Target, a bacterial HicA family toxin from a type II toxin-antitoxin system: MKLPRDLSGTEVARRLARHYGYRVTRTRGSHMTVTLTARGEDHQVTVPRHRDVRIGTLNAIIADVAAFLGLPKQAVCDTLFG

Starting nanobody, numbered sequentially along its chain: QVQLVESGGGLVQAGGSLRLSCAASGSTFGILTMGWYRQAPGKQRDFLAVILIDGITYYADSVKGRFTISRDNAKNTAYLQMNSLKVEDTAVYYCAARSFRDYRKQYWGQGTQVTVSS

Co-folded model of the target and the binder:
Amino acid sequence: MKLPRDLSGTEVARRLARHYGYRVTRTRGSHMTVTLTARGEDHQVTVPRHRDVRIGTLNAIIADVAAFLGLPKQAVCDTLFG
Amino acid sequence: QVQLVESGGGLVQAGGSLRLSCAASGSTFGILTMGWYRQAPGKQRDFLAVILIDGITYYADSVKGRFTISRDNAKNTAYLQMNSLKVEDTAVYYCAARSFRDYRKQYWGQGTQVTVSS
């Protein structure tokens, strides 16, 4: 799975909003929380606000989103960055 | 706790078809995302297909067009229809499930052997 480098946290949040409907619900310090509500369940993901989100952190965000959606990580990666 | 039982595996000639079934119990089926994976000897377990609670599907490129995942909520069962089988499809096939309410856990069946002969 190839992940883009040099993405800001704001851009990660924007893509999650555009493709899956996550919304920023809290911003505190160096982090923001994006939330998706589906079938009565809330899924909250912490996204760093850095200009350059580390690849390991981006991979963890994708894994968490994929688990909530019931998709393999590659499917989420393809949707967000393909 | 979710229990998954696969069936329908066996020996089939190349070019043939096989339908796998995965019966689920121990949780409400309507909140389960159902998937299929396979593992050949000496290889890692590979994703094949997933069907979400709303019926949306996703396939690995290697099986797209040949395999079809489906579900029957009335029977608490997911299916994998495998067409145009090749020798390289030989593997143990695993059913997987994820509860929407406990989505960090993935449940696995015991697997069913599929052997494709030339």

The site on the toxin combined helical residues (H19, Y20, A63, D64, A67, F68, L69), strand residues (L36, T37, A38, E41, H43) and loop residues (R39, G70, L71, P72). Initially the nanobody's CDR3 reached toxin R39, H43, D64, A67 and F68, while CDR1, CDR2 and framework F47 lay along the stretch from toxin G70 to D78. All structures and binding outcomes described here were computed, not measured.

## Candidate 1

I53L+F100Y changed a CDR2 residue that grazed toxin R39 and a CDR3 ring that rested against the same arginine. The pair was predicted to be deleterious, and no reliable pose emerged. A polar hydroxyl at position 100 may have been unwelcome, but the two effects could not be separated.

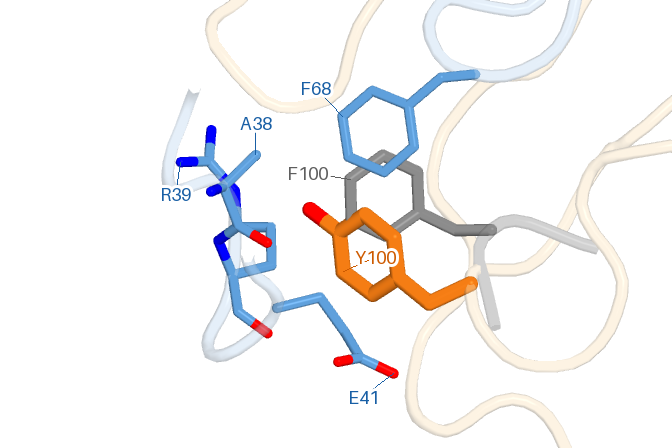
F100Y beside toxin A38, R39, E41 and F68, with the old side chain gray, the new one orange and the target's residues blue. In every panel, a dashed line is a polar contact in that particular model; only those that persist from model to model count as bonds in the text.

## Candidate 2

F100L replaced the CDR3 ring lying against toxin R39 with a branched aliphatic side chain. The result was a large predicted gain, and this became the incumbent.

L100 touched toxin A38, R39, E41 and F68, suggesting that the smaller residue settled where the ring could not. Nanobody Y103 gained a hydrogen bond to toxin D64, R101 met toxin E41, and the I53 backbone bonded to toxin R39, although Y58 lost its bond to toxin D78.

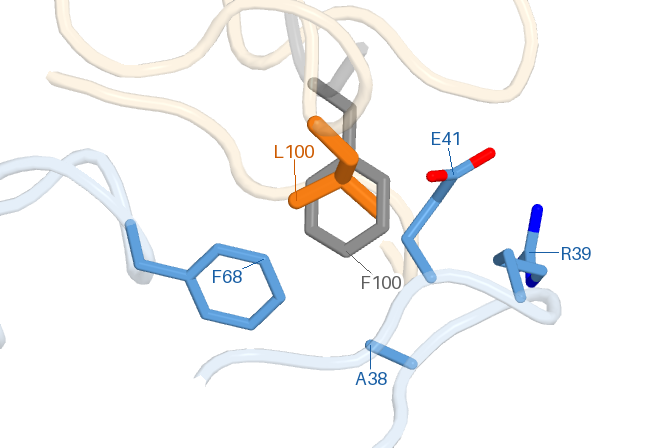
F100L with toxin A38, R39, E41 and F68.

## Candidate 3

Y103L+R104Q altered two CDR3 neighbors. Y103 had hydrogen-bonded to toxin H43 and D64 and lain against A67 and F68, while R104 formed a salt bridge with D64. This candidate was predicted to bind far worse and could not be placed with confidence. Losing the ring, its hydroxyl and the salt bridge together probably left too little to hold the loop on the helix.

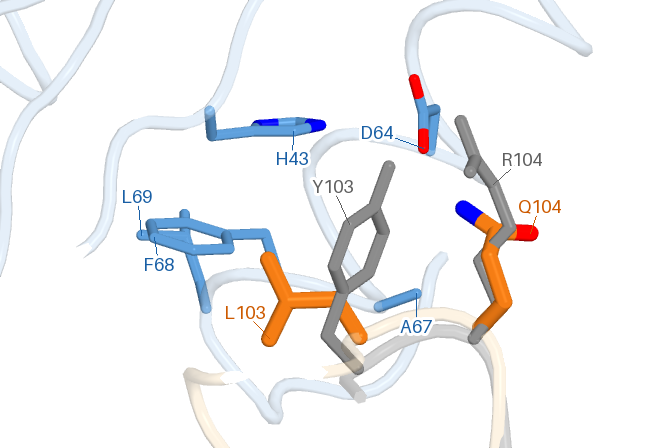
Y103L+R104Q with toxin H43, D64, A67 and F68.

## Candidate 4

T33E put a carboxylate in CDR1, where threonine had sat against toxin G70. The substitution was predicted to diminish binding sharply, leaving the pose uncertain. Glycine offers little besides backbone, so a longer, charged side chain probably found neither room nor a partner.

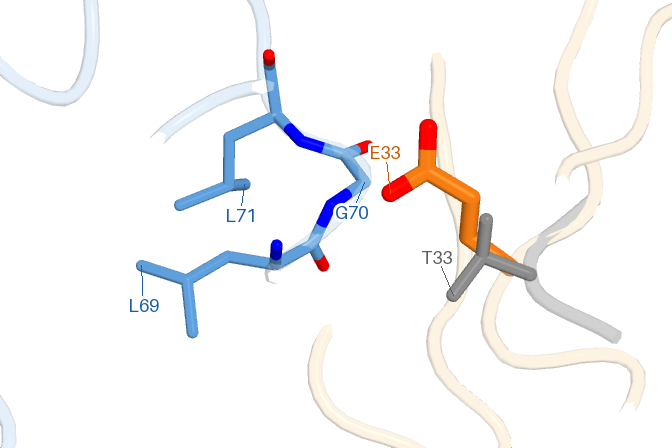
T33E near toxin L69, G70 and L71.

## Candidate 5

L52R+S99L exchanged a CDR2 leucine in contact with toxin L71 and a CDR3 serine with no consistent target contact. Together they were predicted to be beneficial, and both were carried forward.

R52 only brushed toxin Y20, L36, T37, A38 and L69, and L99 still had no stable contact. Elsewhere, nanobody L32 reached toxin F68, F47 reached L71 and V50 reached G70, while Y58 left toxin P72 and A75 and L100 left A38. The gain may have come from this reseating, with neither substitution identifiable as the cause.

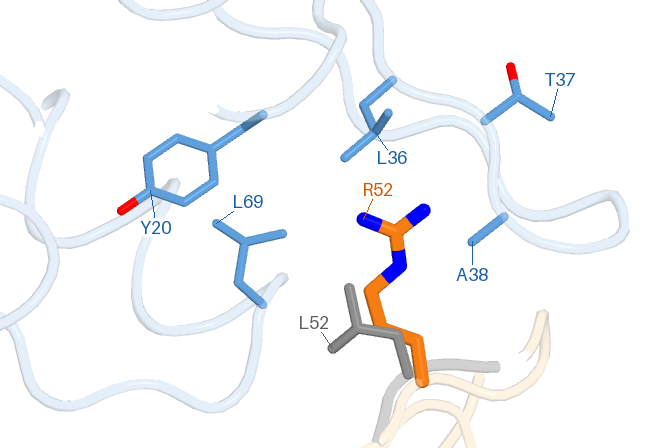
L52R with toxin Y20, L36, T37, A38 and L69.

## Candidate 6

R104K kept the positive charge of the CDR3 residue paired with toxin D64. It was predicted to be neutral, and the incumbent stayed. The lysine made only glancing contact with toxin D64 and A67, which suggested that the salt bridge had contributed little.

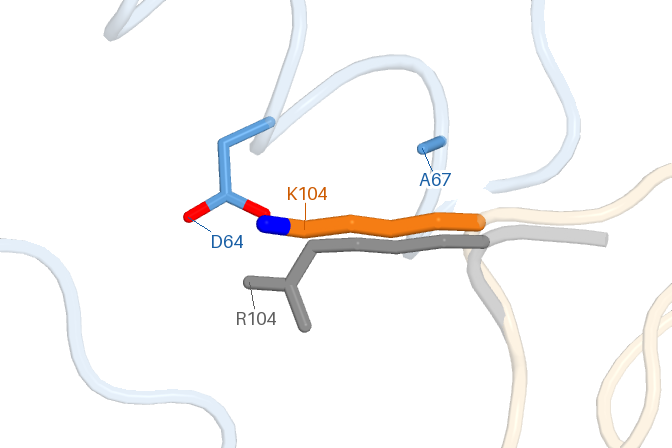
R104K beside toxin D64 and A67.

## Candidate 7

R101V+Y103G shortened two CDR3 side chains. R101 had just reached toxin E41, whereas Y103 bonded to toxin H43 and D64 and covered A67 and F68. A large predicted loss followed, with no dependable pose. Removing the well-connected tyrosine was the likelier cause, and glycine may also have loosened the loop, though valine could have contributed.

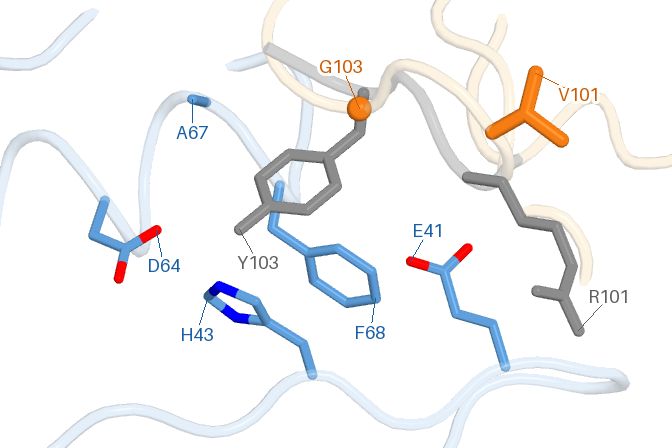
R101V+Y103G with toxin E41, H43, D64, A67 and F68.

## Candidate 8

Y58Q+R104L replaced the CDR2 tyrosine, by then resting on toxin Y20 and L71, and the CDR3 arginine bridging to toxin D64. The pair was predicted to be strongly deleterious, and the complex was not confidently modelled. Since the salt bridge had seemed dispensable, suspicion fell on the loss of the ring at 58, without proof.

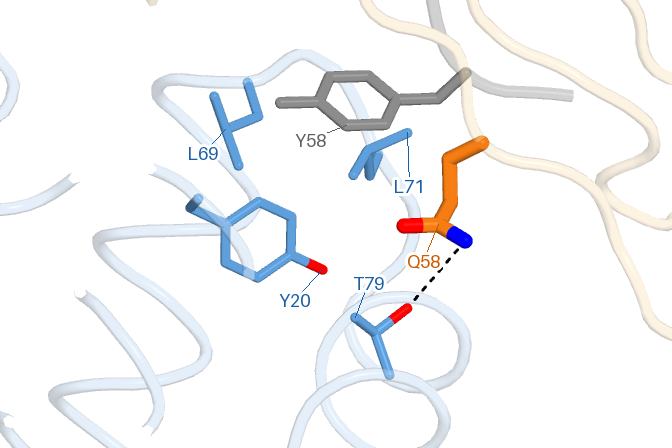
Y58Q near toxin Y20, L69 and L71.

## Candidate 9

I53Y+R101F introduced aromatic rings in place of the CDR2 isoleucine against toxin R39 and the CDR3 arginine grazing toxin E41. This design was predicted to bind much worse. Y53 still touched only toxin R39, and F101 found no lasting partner. Neither ring added contact, and losing a positive charge near E41 may have hurt, but the contacts did not explain so large a drop.

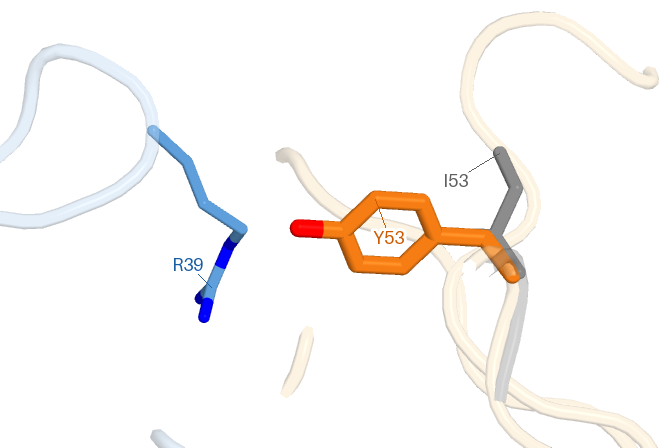
I53Y beside toxin R39.

## Candidate 10

I53W+R104W placed tryptophans where isoleucine had leaned on toxin R39 and arginine had paired with toxin D64. The combination was predicted to boost binding and became the incumbent.

W53 spread across toxin L36, A38, R39, F68 and L69, and W104 lay along the helix at A63, D64 and A67. Nanobody R52 gained a hydrogen bond to the backbone of toxin Y20, the I31 backbone bonded to toxin R39, and T33 met toxin L69. Broad indole faces on largely nonpolar surface plausibly outweighed the lost salt bridge, though each one's share was unknown.

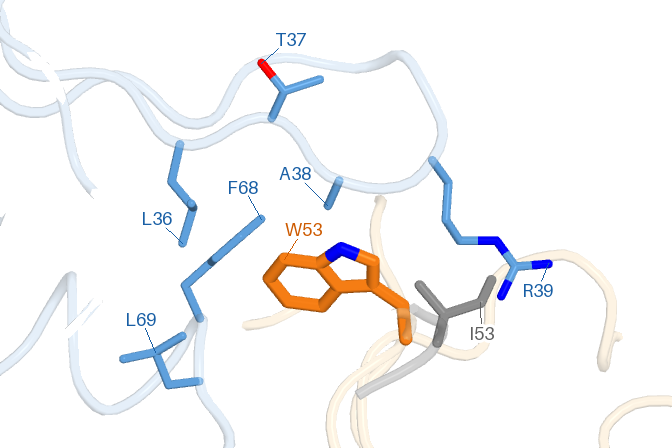
I53W with toxin L36, A38, R39, F68 and L69.

## Candidate 11

W53L swapped out the CDR2 indole spanning toxin L36, A38, R39, F68 and L69. This was a predicted loss, so tryptophan was retained.

Leucine scarcely reached toxin R39. Nanobody R52 picked up contact with toxin L69, but hydrogen bonds disappeared from I31 to toxin R39, from R52 to the Y20 backbone and from R98 to the A67 backbone. With position 53 isolated, the indole appeared both to fill the patch and to steady the surrounding interface.

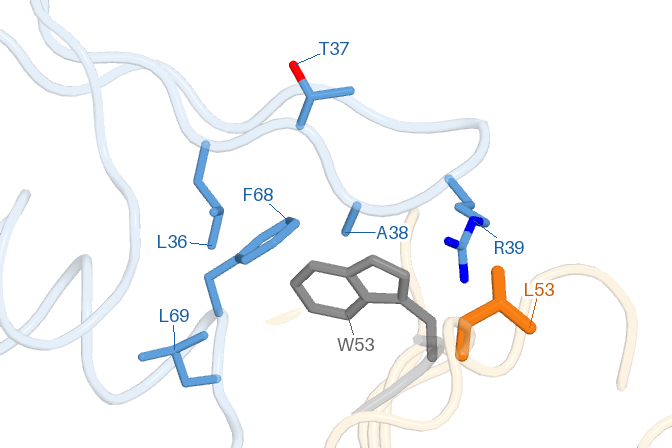
W53L with toxin L36, A38, R39, F68 and L69.

## Candidate 12

R52Y+R101T removed two arginines, one in CDR2 bonded to the backbone of toxin Y20 and one in CDR3 now forming a salt bridge with toxin E41. The pair was predicted to diminish binding greatly, and no convincing pose was found. Neither replacement offers arginine's charge or flexible reach, so either or both could have been responsible.

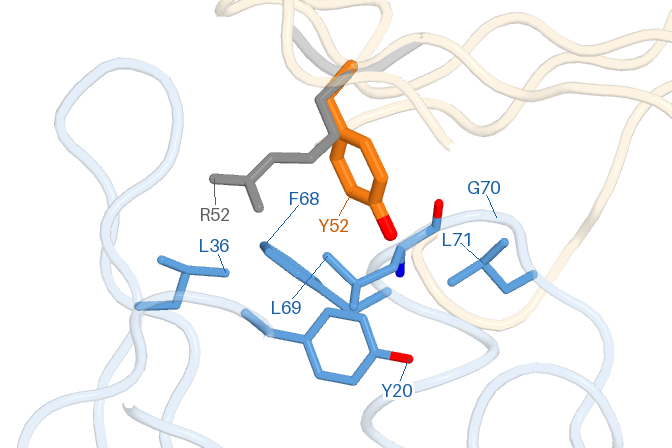
R52Y near toxin Y20, L36, F68 and L69.

## Candidate 13

V50M lengthened a CDR2 side chain that sat against toxin G70 and L71. It was predicted to be highly deleterious. Methionine touched toxin L69 and L71 but no longer G70. A compact valine probably let this loop approach closely, and the longer chain may have disturbed that fit despite being equally nonpolar in character.

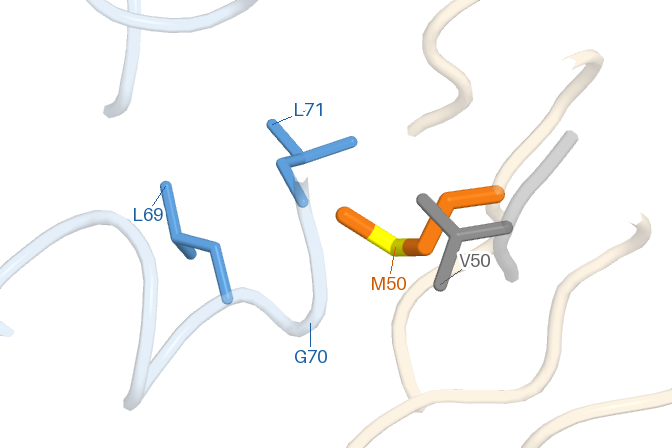
V50M beside toxin L69, G70 and L71.

## Candidate 14

L100E made an acid of the CDR3 leucine lying against toxin E41 and F68. The predicted loss was large, and the nanobody had no well-defined placement. A carboxylate here would probably be repelled by E41 and poorly solvated beside F68.

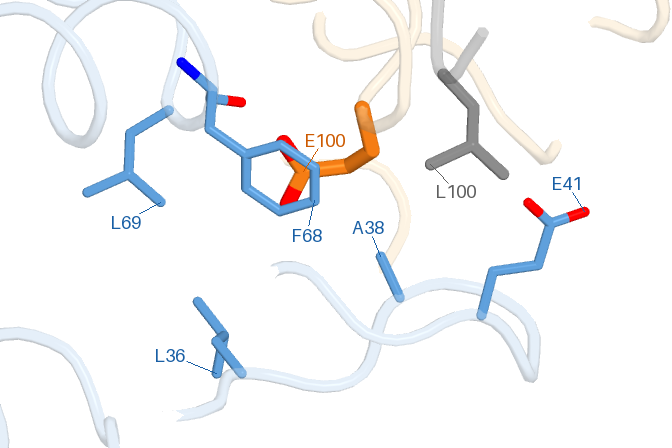
L100E with toxin A38, E41 and F68.

## Candidate 15

F29L+Y103H changed a CDR1 residue whose backbone bonded to toxin R39, along with the CDR3 tyrosine that bonded to toxin H43 and D64 and rested on A67 and F68. The pair was predicted to be neutral and was not adopted.

L29 only skimmed toxin R39. H103 lost toxin H43 but kept the D64 hydrogen bond and the contacts with A67 and F68. A ring able to donate a hydrogen bond therefore seemed sufficient, consistent with the losses in the candidates carrying leucine or glycine here.

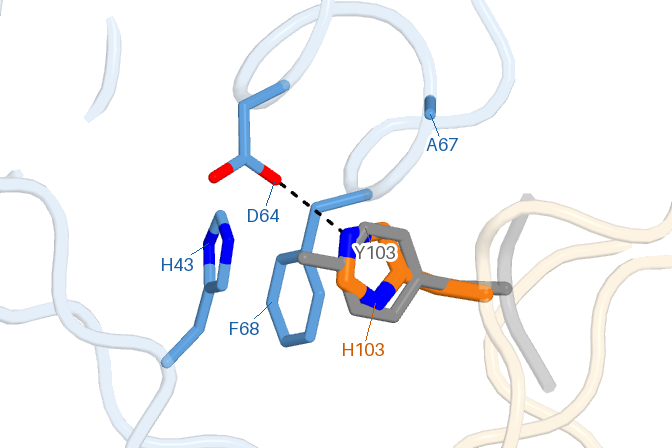
Y103H with toxin H43, D64, A67 and F68.

## Candidate 16

L32F+Y58F enlarged the CDR1 leucine touching toxin F68 and removed the hydroxyl from the CDR2 tyrosine on toxin Y20 and L71. The design was predicted to bind far worse.

F58 kept both contacts and F32 added toxin A38, but nanobody W53 lost toxin L36 and A38, and R52 lost its bond to the Y20 backbone. The new ring at 32 may have crowded the tryptophan, although a role for the missing hydroxyl could not be excluded.

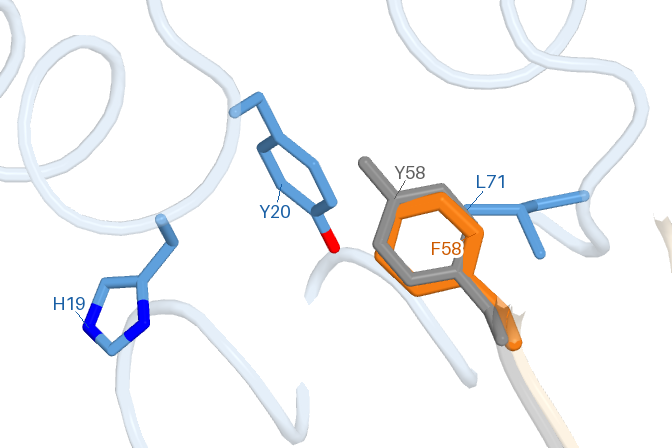
Y58F near toxin H19, Y20 and L71.

## What the predictions favor

The best design was candidate 10, carrying L52R+I53W+S99L+F100L+R104W. It had a confidently modelled interface and was predicted to bind far better than the starting nanobody.

Final sequence: QVQLVESGGGLVQAGGSLRLSCAASGSTFGILTMGWYRQAPGKQRDFLAVIRWDGITYYADSVKGRFTISRDNAKNTAYLQMNSLKVEDTAVYYCAARLLRDYWKQYWGQGTQVTVSS

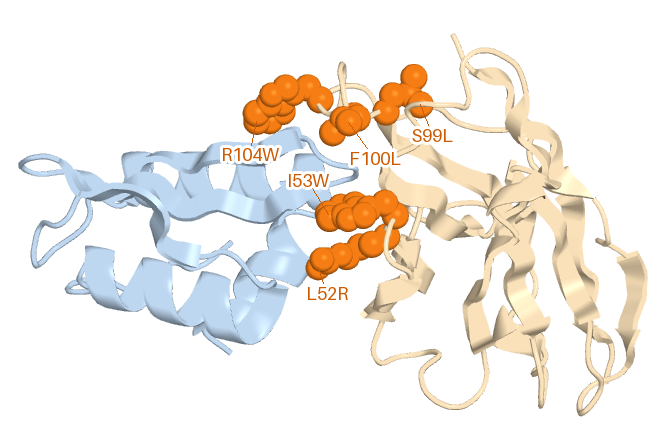
The final complex, with the toxin pale blue, the nanobody pale orange and the side chains that differ from the start as orange spheres.

The predictions favored nonpolar coverage around toxin F68, edged by hydrogen bonds. The clearest preferences were nanobody W53 across toxin L36, A38, R39, F68 and L69, leucine at 100 beside toxin E41 and F68, and compact valine at 50 against toxin G70 and L71. Evidence from paired substitutions also supported a hydrogen-bonding ring at 103 facing toxin D64, tyrosine at 58 on toxin Y20 and L71, and arginines at 52 and 101 for the toxin's Y20 backbone and E41. Position 104 accommodated tryptophan along the helix and did not appear to need a salt bridge.

The models argued against acids at nanobody positions 33 and 100, a longer chain at 50 and leucine at 53. Less certainly, they disfavored removing the ring at 103 or adding bulk at 32, where it could compete with W53.